Engineer: The target is a Roadblock/LC7 domain-containing protein from Actinomycetota, and the binder is a nanobody. Residues are numbered sequentially along each chain.

Target sequence: MTDQQSDSLAATLRPYRENPGVLAALLVSRDGFIVAADADQGVDVTAIAAHLGGVLDVGARLARELGQRETRHVFIELDDLTVLVSPFGDELLLALVGEAEALTCEYRLRRPPA

Starting nanobody, the first reference: DVQLVESGGGLVQPGGSLRLSCAASGDTSLIFAMGWYRQAPGKQRELVATIYFLGPTEYADSVKGRFTISRDNAKNTVYLQMNSLRPEDTAVYYCNAISVARSLSLVDYWGQGTLVTVSS

Co-folded model of the target and the binder:
């Protein structure tokens, strides 16, 4: 493996990690194989990667039941962390694990006009 | 393959504004990043701005605060809003897309360029 090829794959994740509240960024196959990862020490990227395909599969099933074509993003808000999982092509996914203030899902309930 | 088509270039006075567009078509599902480079006569091509798949952006120092990159995913199009233009912004602006190939290597695609001239 050349320095250039290895650096290029790792570089795809660097922009996400420039936010210090993003503890991990992963490019993973749907079956859990890590293509690239950039994470703080202590983050078990292997354990995380093993579950990400399943998260998207559930989202895809829900999208189909609702007559939608694609799942764009799945956010999982935990006690102190948020996980973002997004499809990337047919066979890959991109995932971020971050602290709540670094990785937020904006949502609101809109009120009908008066 | 990915095809990129730029538009929006033209002649503008200093202090003016332009908006560049770049429409991507073809095999766009593995585009990791899209952005803009520029090349002035006699100079090397330089990065202007990049937007990454999940939203982060990067800018050259010379354009921070004046240029904004954005994306419309429904149209597979990125935009460069250029405000407070200066004569030194005169260049051919090229759209770039970086895709992850099936071999897991990075592949660059380039548009043909659109000319921006800033002149009084």
């Amino acid at each position: 493996m050349t320095d250039q090829q290895s650096d290029s794959l790792a570089a795809t994740l660097r922009p996400y990690r420039e936010n210090p509240g993003v503890l991990a960024a992963l490019l993973v196959s749907r079956d859990g194989f890590i293509v690239a990862a950039d994470a703080d020490q202590g983050v078990d990227v292997t354990a995380i990667a093993a579950h990400l395909g399943g998260v998207l599969d559930v989202g895809a099933r829900l999208a189909r039941e609702l007559g939608q074509r694609e799942t764009r993003h799945v956010f999982i808000e935990l006690d102190d962390l948020t996980v973002l999982v997004s499809p990337f092509g047919d066979e890959l996914l991109l995932a971020l694990v971050g602290e709540a203030e670094a990785l937020t899902c904006e949502y609101r309930l809109r009120r009908p006009p008066a | 393959d990915v095809q990129l088509v730029e538009s929006g270039g033209g002649l503008v006075q200093p202090g003016g504004s332009l908006r560049l567009s770049c429409a991507a078509s073809g095999d766009t599902s593995l585009i990791f990043a899209m952005g803009w480079y520029r090349q002035a006569p006699g100079k090397q091509r330089e990065l202007v701005a990049t937007i990454y798949f999940l939203g982060p952006t990067e800018y050259a120092d010379s354009v921070k605060g004046r240029f904004t990159i954005s994306r419309d995913n429904a149209k597979n199009t990125v935009y460069l809003q250029m405000n407070s233009l200066r004569p030194e912004d005169t260049a051919v602006y090229y759209c770039n897309a970086i895709s992850v190939a099936r071999s897991l290597s990075l592949v660059d695609y380039w548009g043909q360029g659109t000319l921006v001239t800033v002149s009084s």

Structures and binding verdicts alike are computed: each verdict is read from the interface in a predicted structure, not from a measurement.

The first variant is Phe53Val/Glu58Met/Leu104Met. In the second binding loop (CDR2), Phe53 packs against the target's Phe88 and Leu94, while Glu58 sits near the target's Glu18, like charge facing like. In CDR3, Leu104 packs on the target's Val35. What happens?

Analyst: No real change is predicted, so the reference stays. Val53 only grazes the target's Tyr16 and Leu94, Met58 lightly touches Pro15 and Glu18, and Met104 moves to Leu92. Perhaps the greasy contact at 104 offsets what the smaller Val53 gives up, but the three edits are not separated.

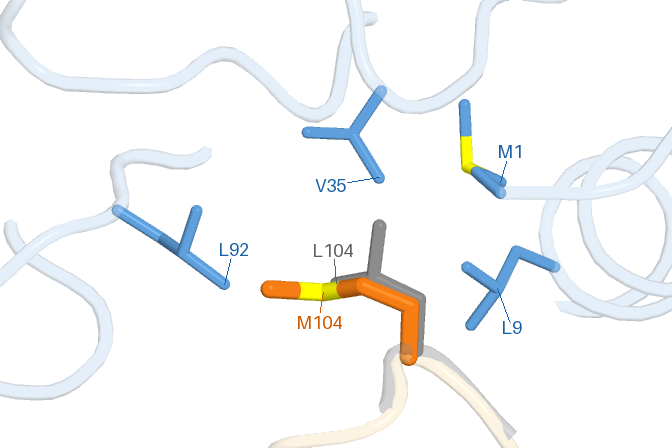
Close-up of Leu104Met, with the old side chain in gray, the new one in orange and target residues, including Val35 and Leu92, in blue. The close-ups each come from a single predicted structure, whose polar contacts are dashed; the description keeps to bonds found in a majority of the models.

Engineer: Next is Phe32Tyr/Leu104Ile. Phe32, in CDR1, packs on the target's Thr12, Tyr16 and Phe88; Leu104 still sits on Val35. Do these close relatives substitute well?

Analyst: A large predicted loss. The model no longer settles on a reliable way of docking, so there are no new contacts to read. Tyrosine brings a polar hydroxyl to a largely greasy contact, which may be the problem, but the isoleucine came along and neither edit is tested alone here.

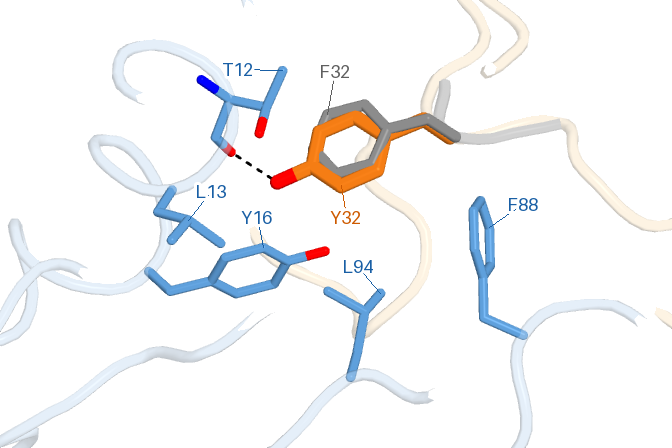
Close-up of Phe32Tyr, with the target's Thr12, Tyr16 and Phe88 among the residues drawn.

Engineer: Take Glu58Asp alone. Glu58 is the CDR2 residue close to the target's Glu18. Does a shorter acid matter?

Analyst: It is predicted to be harmless, and the reference holds. Asp58 keeps the negative charge but has no steady contact with the target. Since the glutamate made no favorable contact to begin with, there was probably little to lose.

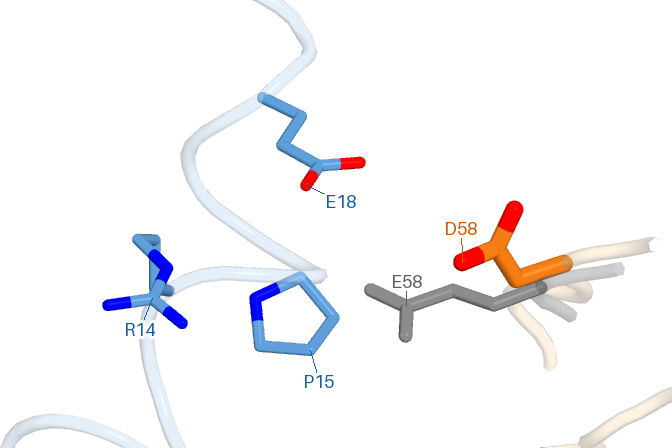
Close-up of Glu58Asp, with the target's Arg14, Pro15 and Glu18 drawn.

Engineer: And Ile31Val in CDR1? Ile31 just brushes the target's Phe88.

Analyst: Binding is predicted to stay level. Val31 brushes Phe88 in the same way. The two side chains are both greasy and differ little in size, which likely explains why so little changes.

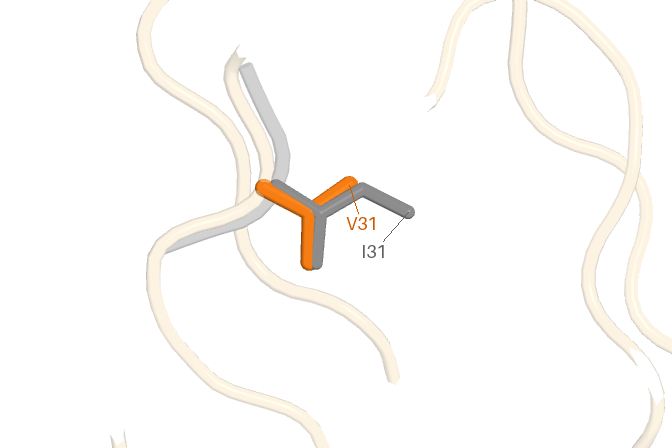
Close-up of Ile31Val, where no target residue is close enough to be drawn.

Engineer: Now Ser29Phe/Tyr52Ile/Pro56Met. In CDR1, the backbone of Ser29 hydrogen-bonds with the backbone of the target's Gly89. In CDR2, Tyr52 packs on Pro15 and Tyr16, and Pro56 on Tyr16.

Analyst: A predicted loss, so the reference is kept. Ile52 reaches Thr12, Pro15 and Tyr16, and Met56 reaches Pro15 and Tyr16, yet the whole binder shifts. Phe29 has no steady contact, and the neighboring Leu54 loses its backbone hydrogen bond to Tyr16 along with its packing on Tyr16 and Leu96. The bulk of Phe29 may drive the shift, though the bundle cannot prove it.

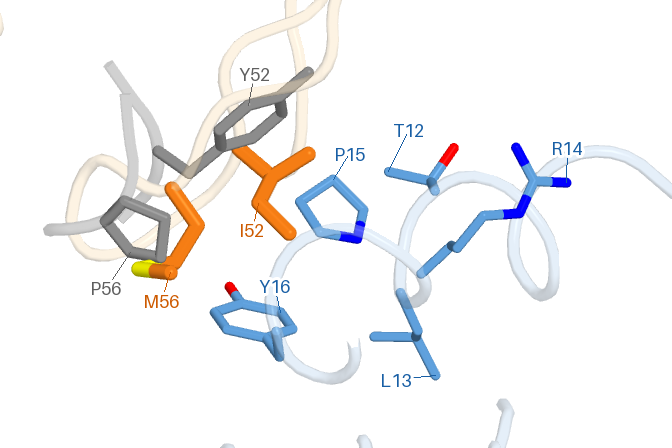
Close-up of Tyr52Ile and Pro56Met, with the target's Thr12, Pro15 and Tyr16 among the residues drawn.

Engineer: Then Ser29Leu by itself, at the position whose backbone pairs with the target's Gly89?

Analyst: This edit is predicted to be harmful. No dependable docked arrangement emerges, so the fate of the Gly89 pairing cannot be read. A plausible reason is that a larger, greasy side chain is poorly accommodated here.

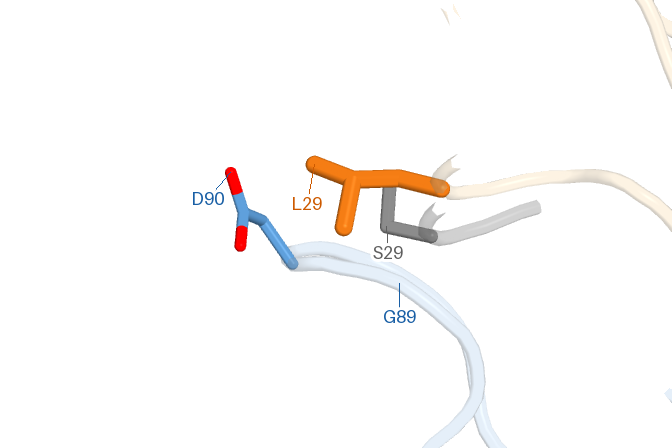
Close-up of Ser29Leu, with the target's Gly89 and Asp90 drawn.

Engineer: Consider Leu30Arg/Ala101Ser/Leu104Arg. Leu30 in CDR1 packs on the target's Phe88 and Gly89, and Leu104 in CDR3 on Val35. Ala101, also in CDR3, has no steady contact.

Analyst: A predicted gain, and this variant becomes the reference. Arg30 and Arg104 each form a salt bridge with the target's Glu91, and Arg104 still packs on Val35. The binder's existing Arg102 also pairs with Asp90, while Ser101 touches nothing steadily. Opposite charges meeting may contribute, but the credit cannot be divided among the three edits.

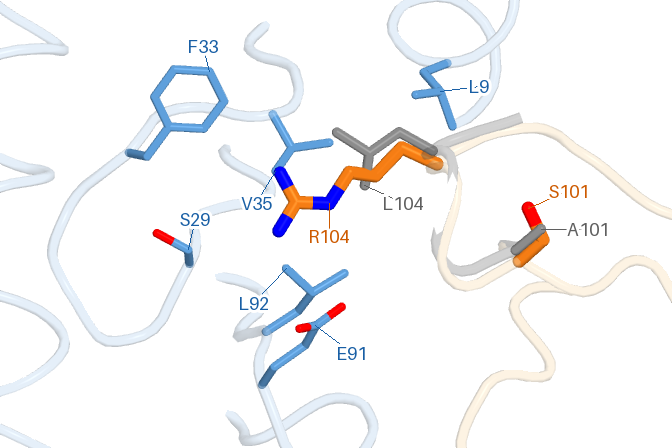
Close-up of Leu104Arg and Ala101Ser, with the target's Val35 and Glu91 among the residues drawn.

Engineer: On that new reference, what about Ser29Asn? Ser29 still offers its backbone to Gly89.

Analyst: Predicted to be neutral. Asn29 keeps the backbone hydrogen bond with the target's Gly89 and packs lightly on the same residue. It is polar and still fairly small, which probably lets the pairing survive.

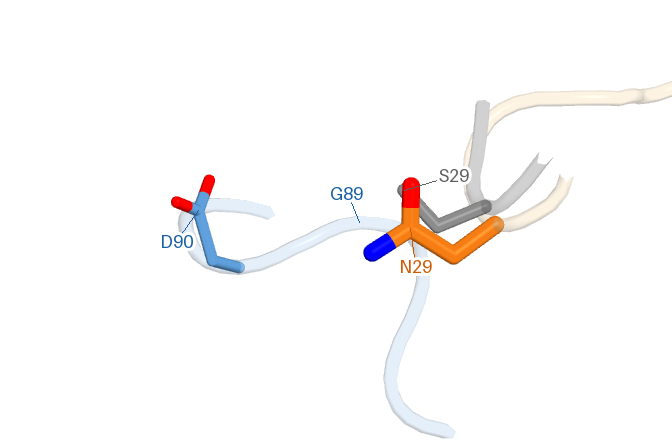
Close-up of Ser29Asn, with the target's Gly89 and Asp90 drawn.

Engineer: Arg104Met next. Arg104 packs on the target's Val35 and bridges to Glu91. Is that charge needed?

Analyst: Apparently not on its own, as the predicted binding is about equal and the reference stands. Met104 packs on Val35 and Leu92, and Arg30 now leans on Phe88 and Leu92, although Phe32 loses Tyr16. Greasy contact may compensate for the missing salt bridge.

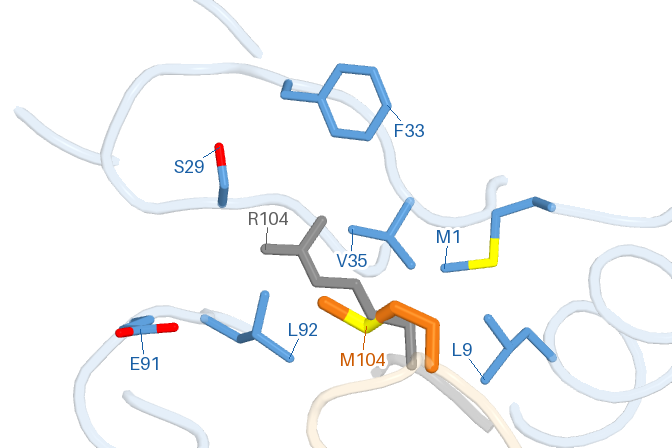
Close-up of Arg104Met, with the target's Val35, Glu91 and Leu92 among the residues drawn.

Engineer: Leu54Tyr, in CDR2? Leu54 packs among the target's Tyr16, Leu84, Leu94 and Leu96.

Analyst: A large predicted loss, with no trustworthy docked position. Leucine is compact and fully greasy, like most of its surroundings. Tyrosine is bulkier and carries a hydroxyl, so it likely suits this patch badly.

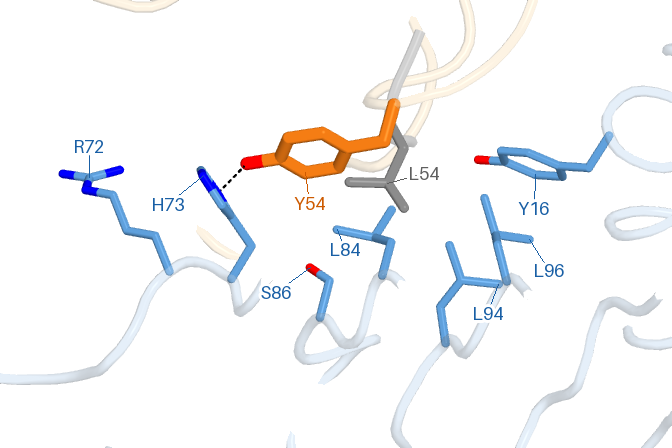
Close-up of Leu54Tyr, with the target's Tyr16, Leu84, Leu94 and Leu96 among the residues drawn.

Engineer: Try Ile31Leu/Pro56Ser/Leu106Arg. Ile31 brushes the target's Phe88, Pro56 packs on Pro15 and Tyr16, and Leu106, in CDR3, packs on Leu9 and Thr12.

Analyst: Binding is predicted to suffer heavily, and the model again finds no convincing arrangement. The reference is unchanged. Putting a charged arginine where leucine meets Leu9 is the likeliest culprit, but the other two edits are not cleared.

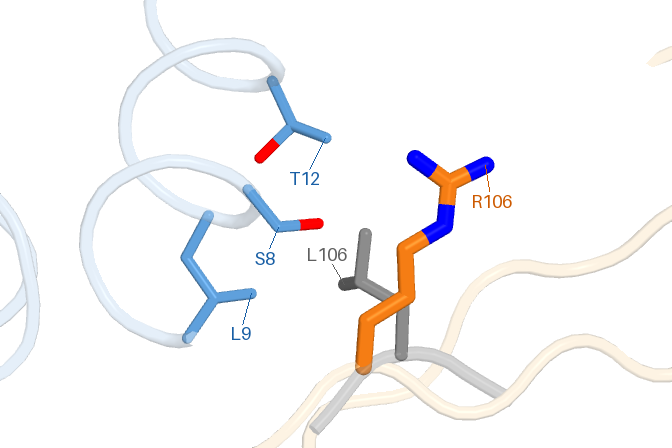
Close-up of Leu106Arg, with the target's Ser8, Leu9 and Thr12 drawn.

Engineer: Back to CDR1 with Phe32Leu. Phe32 packs on the target's Thr12, Tyr16 and Phe88.

Analyst: This one is predicted to be helpful, and it becomes the reference. Leu32 keeps Thr12 and Phe88 but gives up Tyr16. Elsewhere, Phe53 loses Ser86 and Leu54 loses Leu94. The position stays greasy, but a shorter contact list does not explain a gain.

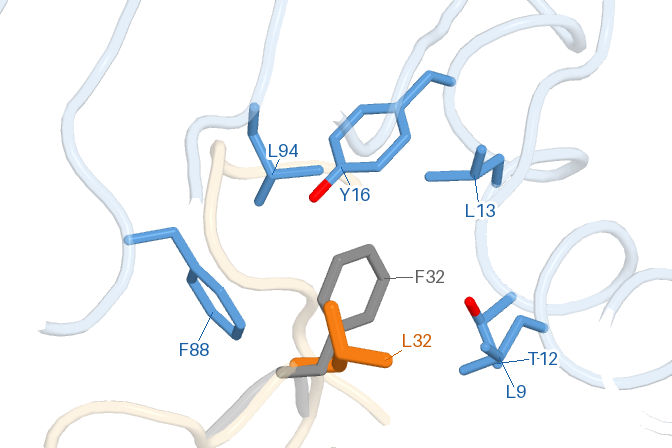
Close-up of Phe32Leu, with the target's Thr12, Tyr16 and Phe88 among the residues drawn.

Engineer: With Leu32 in place, Tyr52Trp? Tyr52 packs on Pro15 and Tyr16.

Analyst: No meaningful change is predicted, so the reference remains. Trp52 packs on the target's Thr12 and Pro15. Phe53 and Leu54 pick up Ser86, but Leu54 loses both its backbone hydrogen bond to Tyr16 and its packing there. One large aromatic replaces another, and the gains and losses may roughly cancel.

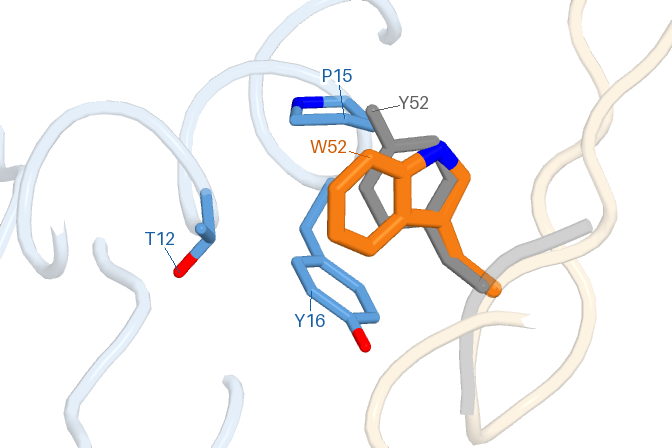
Close-up of Tyr52Trp as a single edit, with the target's Thr12, Pro15 and Tyr16 drawn.

Engineer: The same edit with a partner, then: Tyr52Trp/Ile98Leu. Ile98, in CDR3, has no steady contact with the target.

Analyst: Together they give a predicted gain, and the pair enters the reference. Trp52 now covers Thr12, Pro15 and Tyr16, and Leu98 grazes Thr12. Phe53 gains Ser86 and Leu54 gains Leu94, while Arg30 loses its bridge to Glu91. Because Trp52 alone is neutral, Leu98 seems to matter, at least beside Trp52. Its faint contact does not show why.

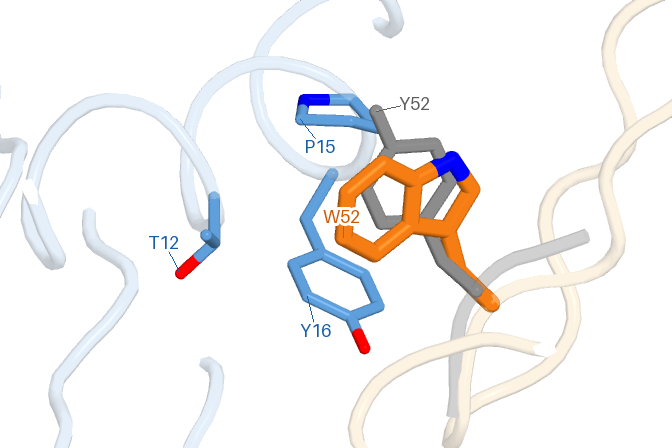
Close-up of Tyr52Trp from the variant that also carries Ile98Leu, with the target's Thr12, Pro15 and Tyr16 drawn.

Engineer: What if both introduced arginines go, as Arg30Leu/Arg104Leu? Arg30 now packs on the target's Phe88; Arg104 packs on Val35 and bridges to Glu91.

Analyst: Predicted binding barely moves, and the reference is retained. Leu30 stays on Phe88 and Leu104 on Val35, though Arg102 loses Asp90 and Leu54 loses Leu94. Greasy packing may be enough at both positions. The gain seen when the arginines arrived with Ser101 therefore cannot be pinned on their charges.

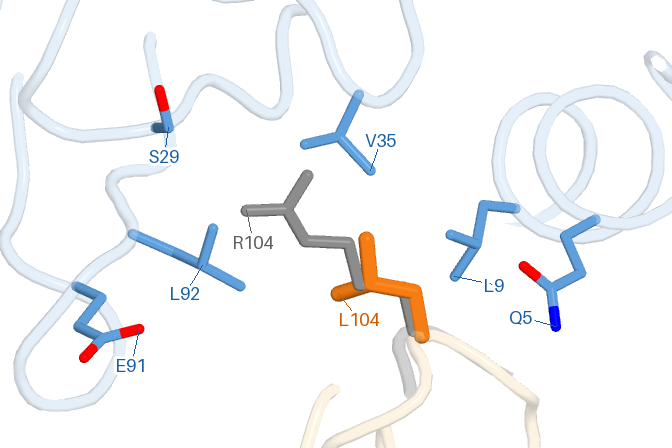
Close-up of Arg104Leu, with the target's Val35, Glu91 and Leu92 among the residues drawn.

Engineer: Ile31Tyr? The isoleucine only skims the target's Phe88.

Analyst: A predicted loss. Tyr31 also just skims Phe88, but Arg30 comes off Phe88 and Arg102 loses its salt bridge with Asp90. The larger aromatic may disturb its neighbors without earning a solid contact itself.

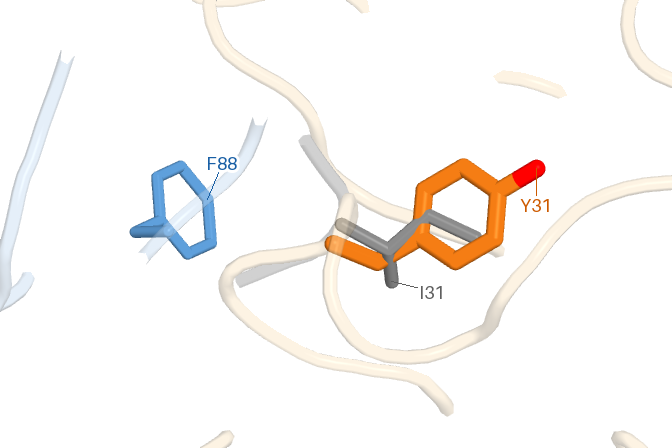
Close-up of Ile31Tyr, with the target's Phe88 drawn.

Engineer: And Trp52Pro/Arg104Leu? Trp52 packs on the target's Thr12, Pro15 and Tyr16, and Arg104 on Val35, with its bridge to Glu91.

Analyst: Predicted binding drops sharply, and the binder shifts. Pro52 keeps only Tyr16, while Leu104 packs on Val35 and Leu92. Arg30 loses Phe88, Leu32 loses Thr12 and Leu54 loses Tyr16. Leu104 is tolerated alongside Leu30, so suspicion falls on Pro52, which is much smaller than tryptophan and not aromatic.

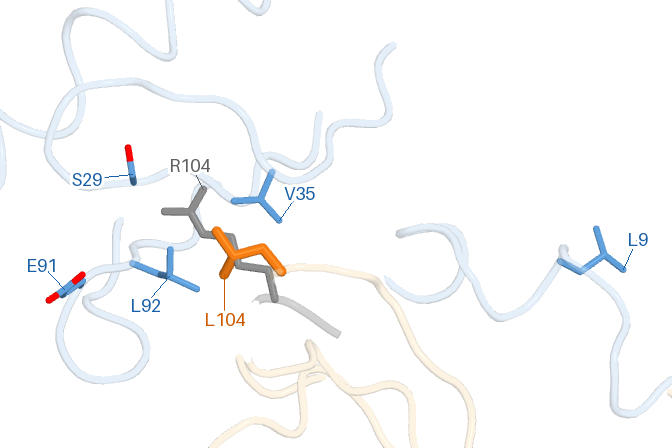
Close-up of Arg104Leu from the variant that also carries Trp52Pro, with the target's Val35, Glu91 and Leu92 among the residues drawn.

Engineer: Which design stands at the end?

Analyst: The reference with Leu30Arg, Phe32Leu, Tyr52Trp, Ile98Leu, Ala101Ser and Leu104Arg, which is a large predicted gain over the start.

Final nanobody: DVQLVESGGGLVQPGGSLRLSCAASGDTSRILAMGWYRQAPGKQRELVATIWFLGPTEYADSVKGRFTISRDNAKNTVYLQMNSLRPEDTAVYYCNALSVSRSRSLVDYWGQGTLVTVSS

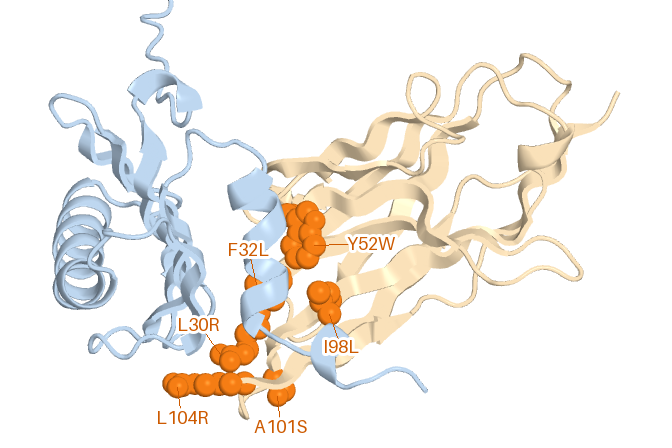
The whole final complex, with the target in pale blue, the binder in pale orange and the side chains that differ from the start as orange spheres.

Engineer: So what does this target want from a binder?

Analyst: The predictions favor a greasy core with modest, well-fitted side chains. At 54, leucine suits the patch formed by the target's Tyr16, Leu84, Leu94 and Leu96, and tyrosine is to be avoided. At 32, leucine is preferred to phenylalanine, and tyrosine is suspect. Position 106 probably needs a greasy residue against Leu9 and Thr12, not a charge.

At 52, a large aromatic over Pro15 and Tyr16 works, with tryptophan best supported beside Leu98; proline looks risky. Position 29 should stay small and polar, so that its backbone can pair with Gly89. Position 31 accepts valine or isoleucine but not tyrosine.

Positions 30 and 104 are more forgiving: arginine can meet the acidic Glu91, yet greasy residues do about as well in the later tests. Position 58 contributes little. All of this remains a set of predictions, and the lessons drawn from combined edits are the least certain.